# Substitutions in a minibinder against a B30.2/SPRY domain

How does a small helical protein cover a surface that mixes large aromatic rings with charged side chains? Covering the rings shelters them from water, but nearby polar groups lose water too and may need new partners. The target posing this problem is a B30.2/SPRY domain-containing protein from Eupercaria, possibly one domain of a longer chain.

Target sequence: CELTLDTNTLNRKLQLSDGARTVRFVETEQPYPDHPDRFQWWPQVLCSNGLTGRSYWEVACEGRAFVAVSYPSIRRAGEDGHCEFGENDHSWRLNCYGGRYSVCHNSTTTSIRVAVYVDWPAGLLSFYIVGADSLIHLKTFNTTFSEPLHPGFGFWFWPGSSVSLFPAG

Starting minibinder, 79 residues: MSLEGKVDELTAELVRELKATGRVSFTDAEIDNTAQKLNYGFYRFAKENGVSTPDFQAAFEEIVRRGIAAMREYERENQ

The two are predicted to dock like this:
């Protein structure tokens, strides 16, 4: 599954780089135009991909970020949980950050590779950590989906955190 | 409120939230994840009070560190 970020949804504290394959939380507000689909408060973004079949993708996370799927009907304005991925009945998330205490004792940047699988007709959504030779299963949600699922990414207000998309294949 | 005072306040809030679950044992990751819910308010405080990014990040890590220590003590008291 090849993901495309929906730049109309980018919160203004999210910066794109690497040909729009990397989204990063930054201190400086970016000069994105007003748009009704833009997350106004939460540093989050959606992909334009509306998934209604079986889909699989992988991303690399650095810092304090999260990987999500969401209905497009999720609210975009406001500071409450209705707009925050994983804190409402429109979205699901996996919190992605490296070993907590290895970062405290070591200045080495830690990156993890996360995989997501959706079987929309079956109502299944699964999150994994990508290991060297296997997927490490973390959680499967089983529910009835009522809208297409759009991949999304967010950040815990931790400057320098990023999510990077991989090319298809 | 001083940065140190805010750290004290948020550490207490973190511990209260963890205890309110009724559980006595948590992994470091679970404690950090709970602390993330305080990050938005703390980030806002930091920006309103001119706290530098490194100081904010160190202070947040201190909140988590103190939370872990408090919950390890709590676990021992409730064995």
């Amino acid at each position: 599954c090849e993901l495309t970020l929906d730049t109309n949804t980018l919160n203004r504290k999210l910066q794109l780089s690497d040909g729009a394959r990397t989204v990063r939380f930054v201190e400086t507000e970016q000069p994105y135009p007003d748009h009704p689909d833009r997350f106004q408060w939460w540093p989050q973004v959606l992909c334009s991909n509306g998934l209604t079949g079986r889909s699989y993708w992988e991303v690399a996370c650095e810092g304090r970020a999260f990987v999500a799927v969401s209905y497009p009907s999720i609210r975009r304005a406001g500071e409450d949980g209705h707009c925050e991925f994983g804190e409402n009945d429109h979205s699901w998330r996996l919190n992605c950050y490296g070993g907590r205490y290895s970062v405290c004792h070591n200045s080495t940047t830690t990156s993890i590779r996360v995989a997501v699988y959706v079987d929309w007709p079956a109502g299944l959504l699964s999150f994994y950590i990508v290991g060297a030779d296997s997927l490490i299963h973390l959680k499967t949600f089983n529910t009835t989906f009522s809208e297409p699922l759009h991949p999304g990414f967010g950040f815990w207000f931790w400057p320098g955190s990023s999510v990077s998309l991989f090319p298809a294949g | 409120m001083s940065l140190e005072g805010k750290v004290d306040e948020l550490t207490a809030e973190l511990v209260r939230e963890l205890k309110a679950t009724g559980r006595v044992s948590f992994t470091d990751a679970e404690i950090d994840n709970t602390a993330q819910k305080l990050n938005y308010g703390f980030y806002r405080f930091a920006k309103e009070n001119g706290v530098s990014t490194p100081d904010f990040q160190a202070a947040f890590e201190e909140i988590v560190r103190r939370g872990i220590a408090a919950m390890r003590e709590y676990e021992r008291e409730n064995q």

The binder presents its second and third helices to the target's loop residues W41, W156, F157, W158 and P159 and strand residues F25 and R64. Each candidate is made from, and compared with, the best design so far, called the incumbent. No measurement backs what follows: structures and binding outcomes alike are predictions.

## Q to M at position 36

Replacing Q with M at position 36, in helix 2, makes no real difference to predicted binding. Q36 lies against target R64 and W156, while methionine touches only W156. The amide appears dispensable here, and the starting design remains the incumbent.

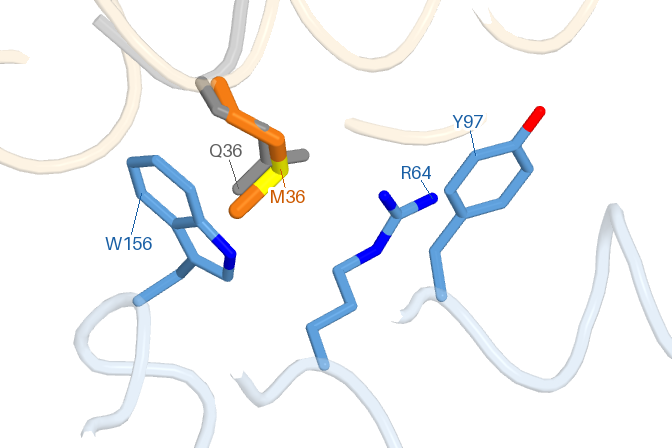
Q to M at position 36 near target R64, Y97 and W156, with the old side chain gray, the new one orange and target residues blue. Here and below, any dashes link polar atoms that lie close in one sampled model; some don't hold up in repeat predictions, and the text doesn't count them.

## Y to K at position 43

Y to K at position 43, also in helix 2, is expected to hurt. The tyrosine rests on target F25 and F157, but with lysine no reliable binding arrangement emerges. A flexible, charged chain is probably a poor substitute for a flat ring against those phenylalanines. Y43 stays.

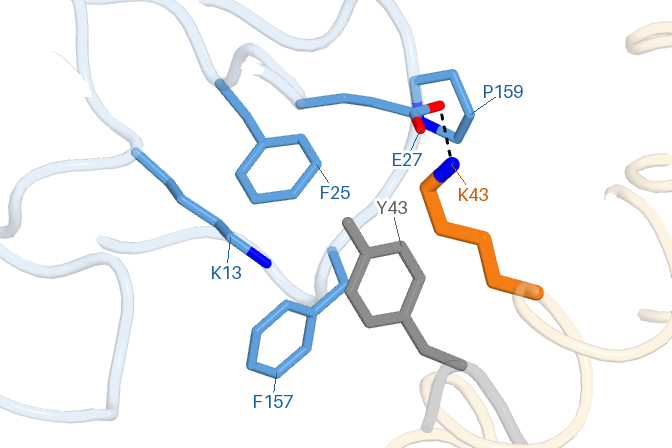
Y to K at position 43, with target K13, F25, E27, F157 and P159.

## Q to M at position 36 and Y to S at position 40

Pairing Q to M at position 36 with Y to S at position 40 leaves the prediction about level. M36 contacts target R64 and W156, as glutamine does. One turn along helix 2, serine keeps the tyrosine's contact with target F157 but exchanges W41 for W42, while binder R44 settles against W41. Position 40 seems not to require a large ring, at least in this pairing. Neither substitution is kept.

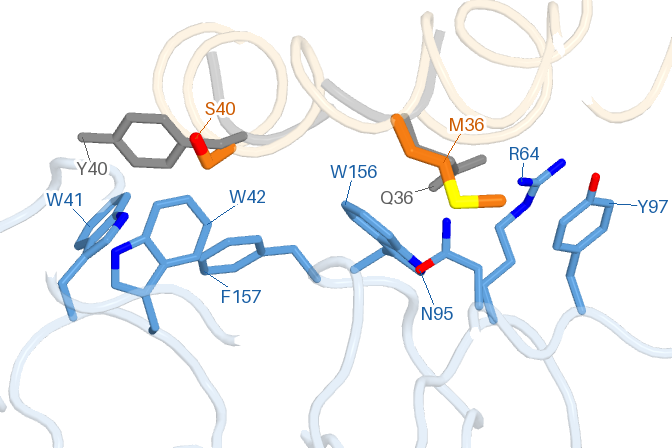
Q to M at position 36 and Y to S at position 40, with target W41, W42, R64, W156 and F157 among the residues shown.

## Y to W at position 43 and E to Y at position 61

Y to W at position 43, together with E to Y at position 61, comes out ahead in the prediction. Tryptophan offers target F25 and F157 a broader ring. In helix 3, Y61 gives up the glutamate's salt bridge to target R64 but stays against W158. Binder Q36 also gains a hydrogen bond to R64, and binder K37 reaches target W156.

More aromatic surface may explain the result, though neither substitution can be credited alone. Both enter the incumbent.

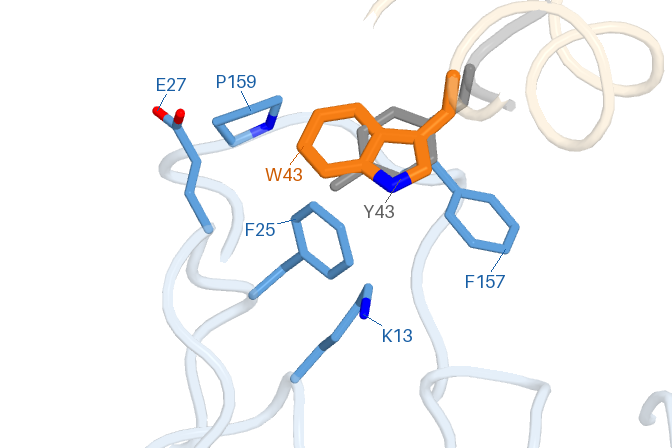
Y to W at position 43, with target K13, F25, E27, F157 and P159.

## F to H at position 60

A predicted loss follows from F to H at position 60, in helix 3. Phenylalanine lies against target R64 and W158, whereas histidine retains only W158. Binder Q36 picks up packing against R64, but K37 leaves target W156 and Y40 loses a hydrogen bond to target W41. K37 also escapes the like charge of target R93, evidently without making up the difference. The smaller, more polar ring probably fills this space less well, so F60 stays.

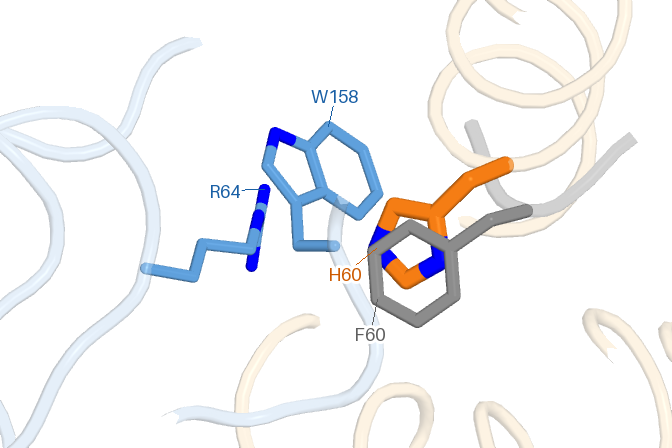
F to H at position 60, with target R64 and W158.

## W to D at position 43

With W to D at position 43, the candidate is expected to be a much weaker binder. The model cannot place it confidently on the target. Aspartate removes the ring covering target F25 and F157 and brings a negative charge toward target E27. Since lysine also fares poorly, lost aromatic packing is the likelier common cause. The incumbent keeps W43.

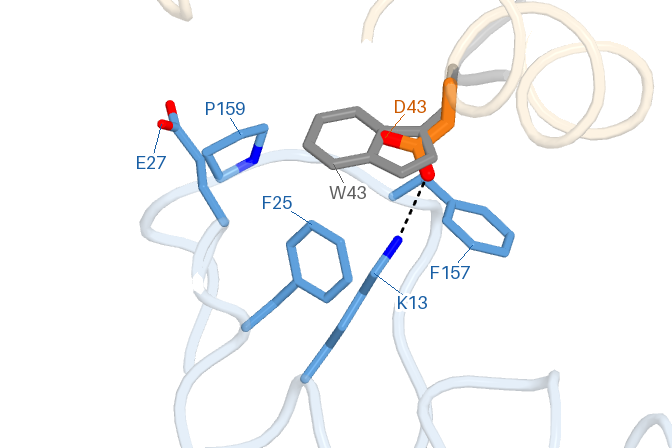
W to D at position 43, with target K13, F25, E27, F157 and P159.

## R to Y at position 44 and F to L at position 60

Combining R to Y at position 44 with F to L at position 60 is predicted to impair binding severely, and the docking becomes uncertain. In the incumbent, R44 in helix 2 forms a salt bridge with target E79, which tyrosine cannot reproduce. Leucine removes the ring beside target R64 and W158. Either change could be responsible, and both are dropped.

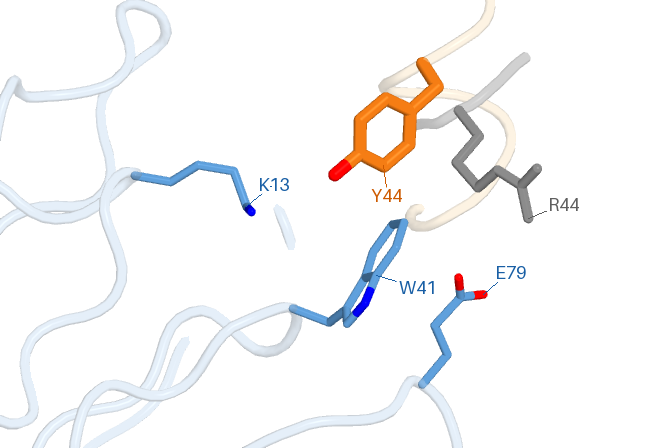
R to Y at position 44, with target K13, W41 and E79.

## Y to I at position 40 and F to I at position 60

The candidate carrying Y to I at position 40 and F to I at position 60 falls far behind in the prediction. No dependable complex is available to inspect. The incumbent's Y40 hydrogen-bonds to target W41 and E79 and touches W41, W42 and F157. Isoleucine can make no side-chain hydrogen bonds there, and at position 60 its branched shape may fit poorly against target W158. The effects cannot be separated, and the incumbent stands.

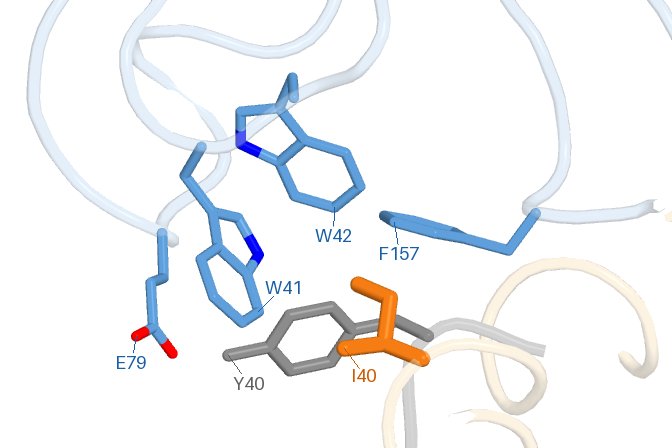
Y to I at position 40, with target W41, W42, E79 and F157.

## Y to P at position 40

Y to P at position 40 brings a predicted gain. Proline keeps contact with target W42 and F157 while giving up the tyrosine's hydrogen bonds and its packing on W41. Binder Q57 also loses a hydrogen bond to the backbone of target P159.

These losses do not explain the improvement. Proline usually disrupts helices, but its compact, nonpolar ring may suit this spot, or a local bend may help. P40 is carried forward.

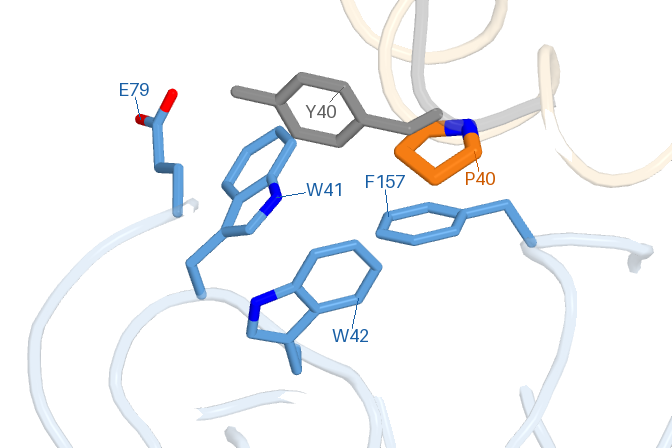
Y to P at position 40, with target W41, W42, E79 and F157.

## T to S at position 21

Predicted binding is essentially unchanged by T to S at position 21. This position is in helix 1, and neither side chain makes a lasting contact with the target, so losing a methyl group plausibly matters little. T21 is retained.

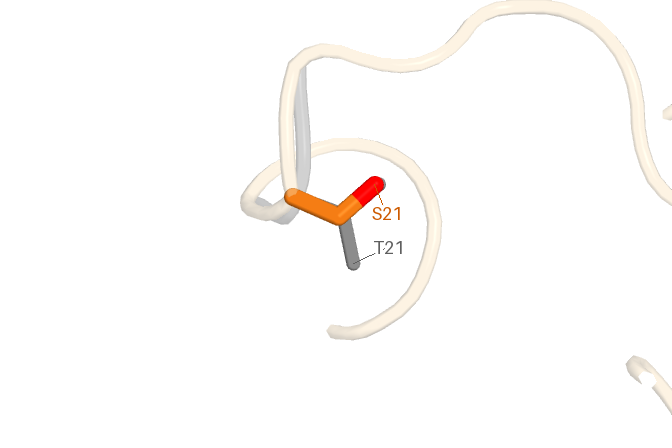
T to S at position 21, with no target residue near enough to draw.

## P to D at position 40

P to D at position 40 is expected to hurt badly. Aspartate still touches target W42 and F157, and binder D32 gains contact with target Y97, so the contacts alone do not account for the loss. The likely cost is drawing a carboxylate out of water against aromatic rings, with acidic target E79 in the vicinity. That fits the better showing of uncharged tyrosine, serine and proline. P40 remains.

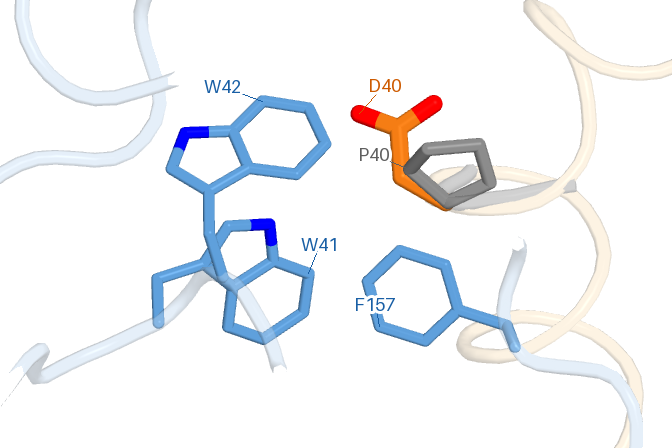
P to D at position 40, with target W41, W42 and F157.

## N to D at position 39 and F to L at position 60

A large predicted loss accompanies N to D at position 39 combined with F to L at position 60. The candidate has no convincing placement on the target. N39, in helix 2, hydrogen-bonds to the backbone of target W156, and aspartate lacks its amide donor. Leucine again removes the ring beside target R64 and W158. Its recurrence in poor candidates is suggestive, but it is never tested alone. Neither substitution is adopted.

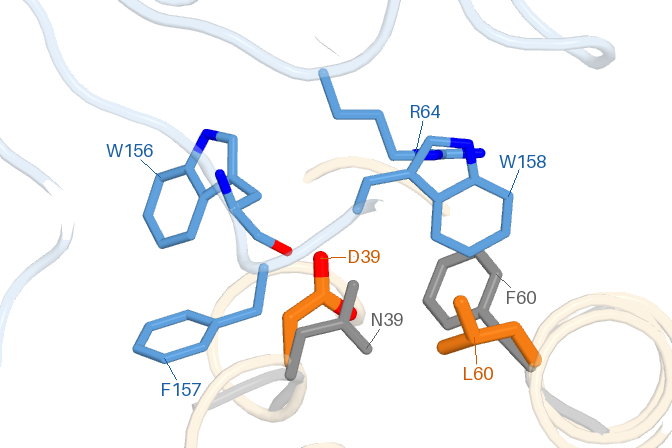
N to D at position 39 and F to L at position 60, laid onto the earlier design's pose, with target R64, W156, F157 and W158.

## V to L at position 64

V to L at binder position 64, in helix 3, comes out roughly even in the prediction. Valine's contact with target Y101 disappears, while binder F56 gains packing on target P159 and binder Q57 regains its hydrogen bond to that residue's backbone. These shifts may offset one another. The incumbent keeps V64.

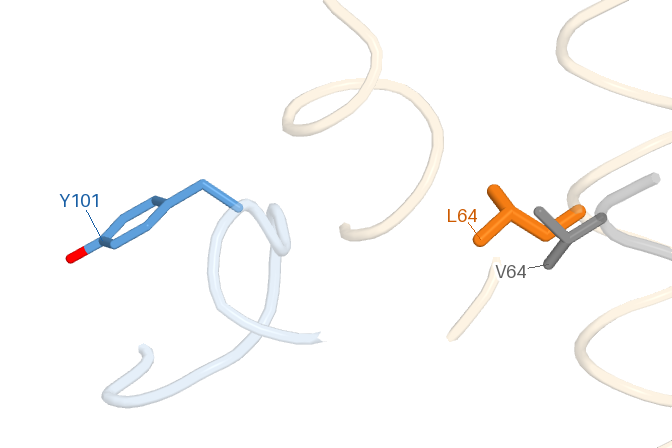
V to L at binder position 64, with target Y101.

## F to Y at position 56

F to Y at position 56, in helix 3, is predicted to improve binding. Tyrosine preserves the packing on target W158, extends it to P159 and hydrogen-bonds to the backbone of F157. Binder Q57 also recovers its bond to the P159 backbone. The added hydroxyl appears to find a polar partner without sacrificing the ring's fit. Y56 joins the incumbent.

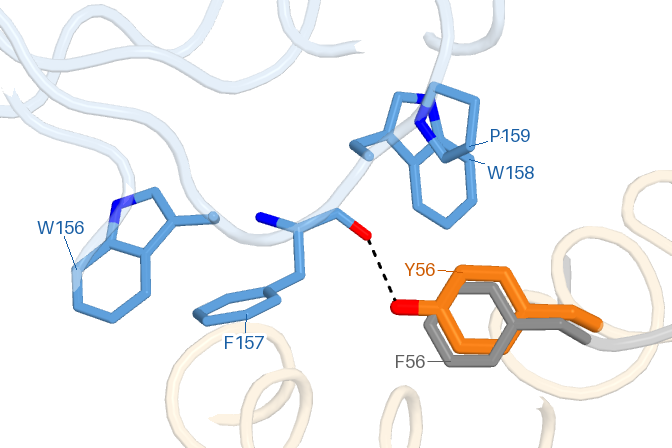
F to Y at position 56, with target W156, F157, W158 and P159.

## N to V at position 39

N to V at position 39 puts the candidate far behind in the prediction. Valine touches target W156 and F157 but cannot make asparagine's hydrogen bond to the W156 backbone. Binder K37 loses target W156 and Y56 loses target P159, although binder K47 gains a salt bridge with target E27. Nonpolar contact seems unable to replace that directional bond, so N39 stays.

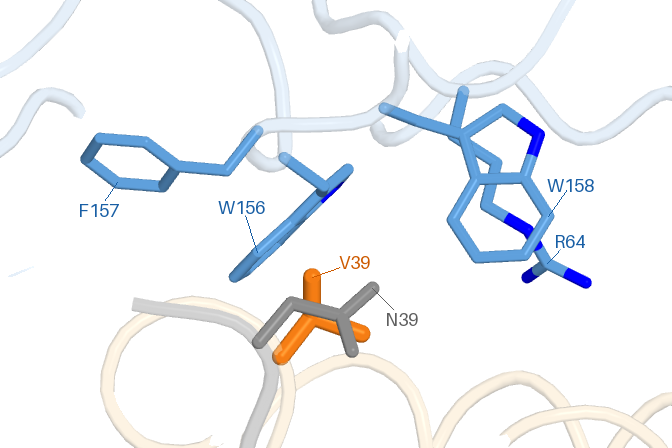
N to V at position 39, with target R64, W156, F157 and W158.

## The final design and what the target wants

The best design carries Y to P at position 40, Y to W at position 43, F to Y at position 56 and E to Y at position 61. Its interface is modelled with confidence, and it is expected to be a much stronger binder than the starting design.

Final sequence: MSLEGKVDELTAELVRELKATGRVSFTDAEIDNTAQKLNPGFWRFAKENGVSTPDYQAAFYEIVRRGIAAMREYERENQ

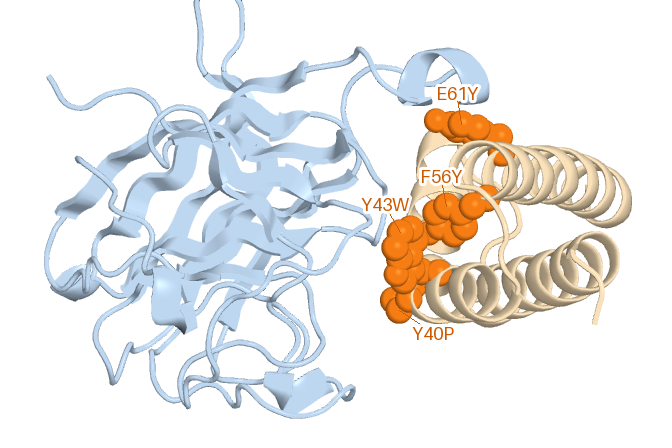
The final complex, with the target pale blue, the binder pale orange and side chains that differ from the start as orange spheres.

The predictions favor aromatic cover for the target's exposed rings. Binder W43 lies over target F25 and F157, F60 meets R64 and W158, and Y56 and Y61 also rest on W158. The evidence for W43 and Y61 over the original residues is joint. At binder position 40, compact, uncharged proline does best against target W42 and F157.

They also favor precise polar partners along the target's loop backbone: binder N39 for W156, Y56 for F157 and Q57 for P159. Binder D32 and Q36 engage target R64, R44 pairs with E79, and T53 bonds to E27, though these contacts' individual worth is not established.

The predictions argue against lysine or aspartate at binder position 43, aspartate at 40, valine at 39 and histidine at 60. Leucine and isoleucine at 60 are suspect but appear only in combinations. The substitutions tried at binder positions 21, 36 and 64 make little predicted difference.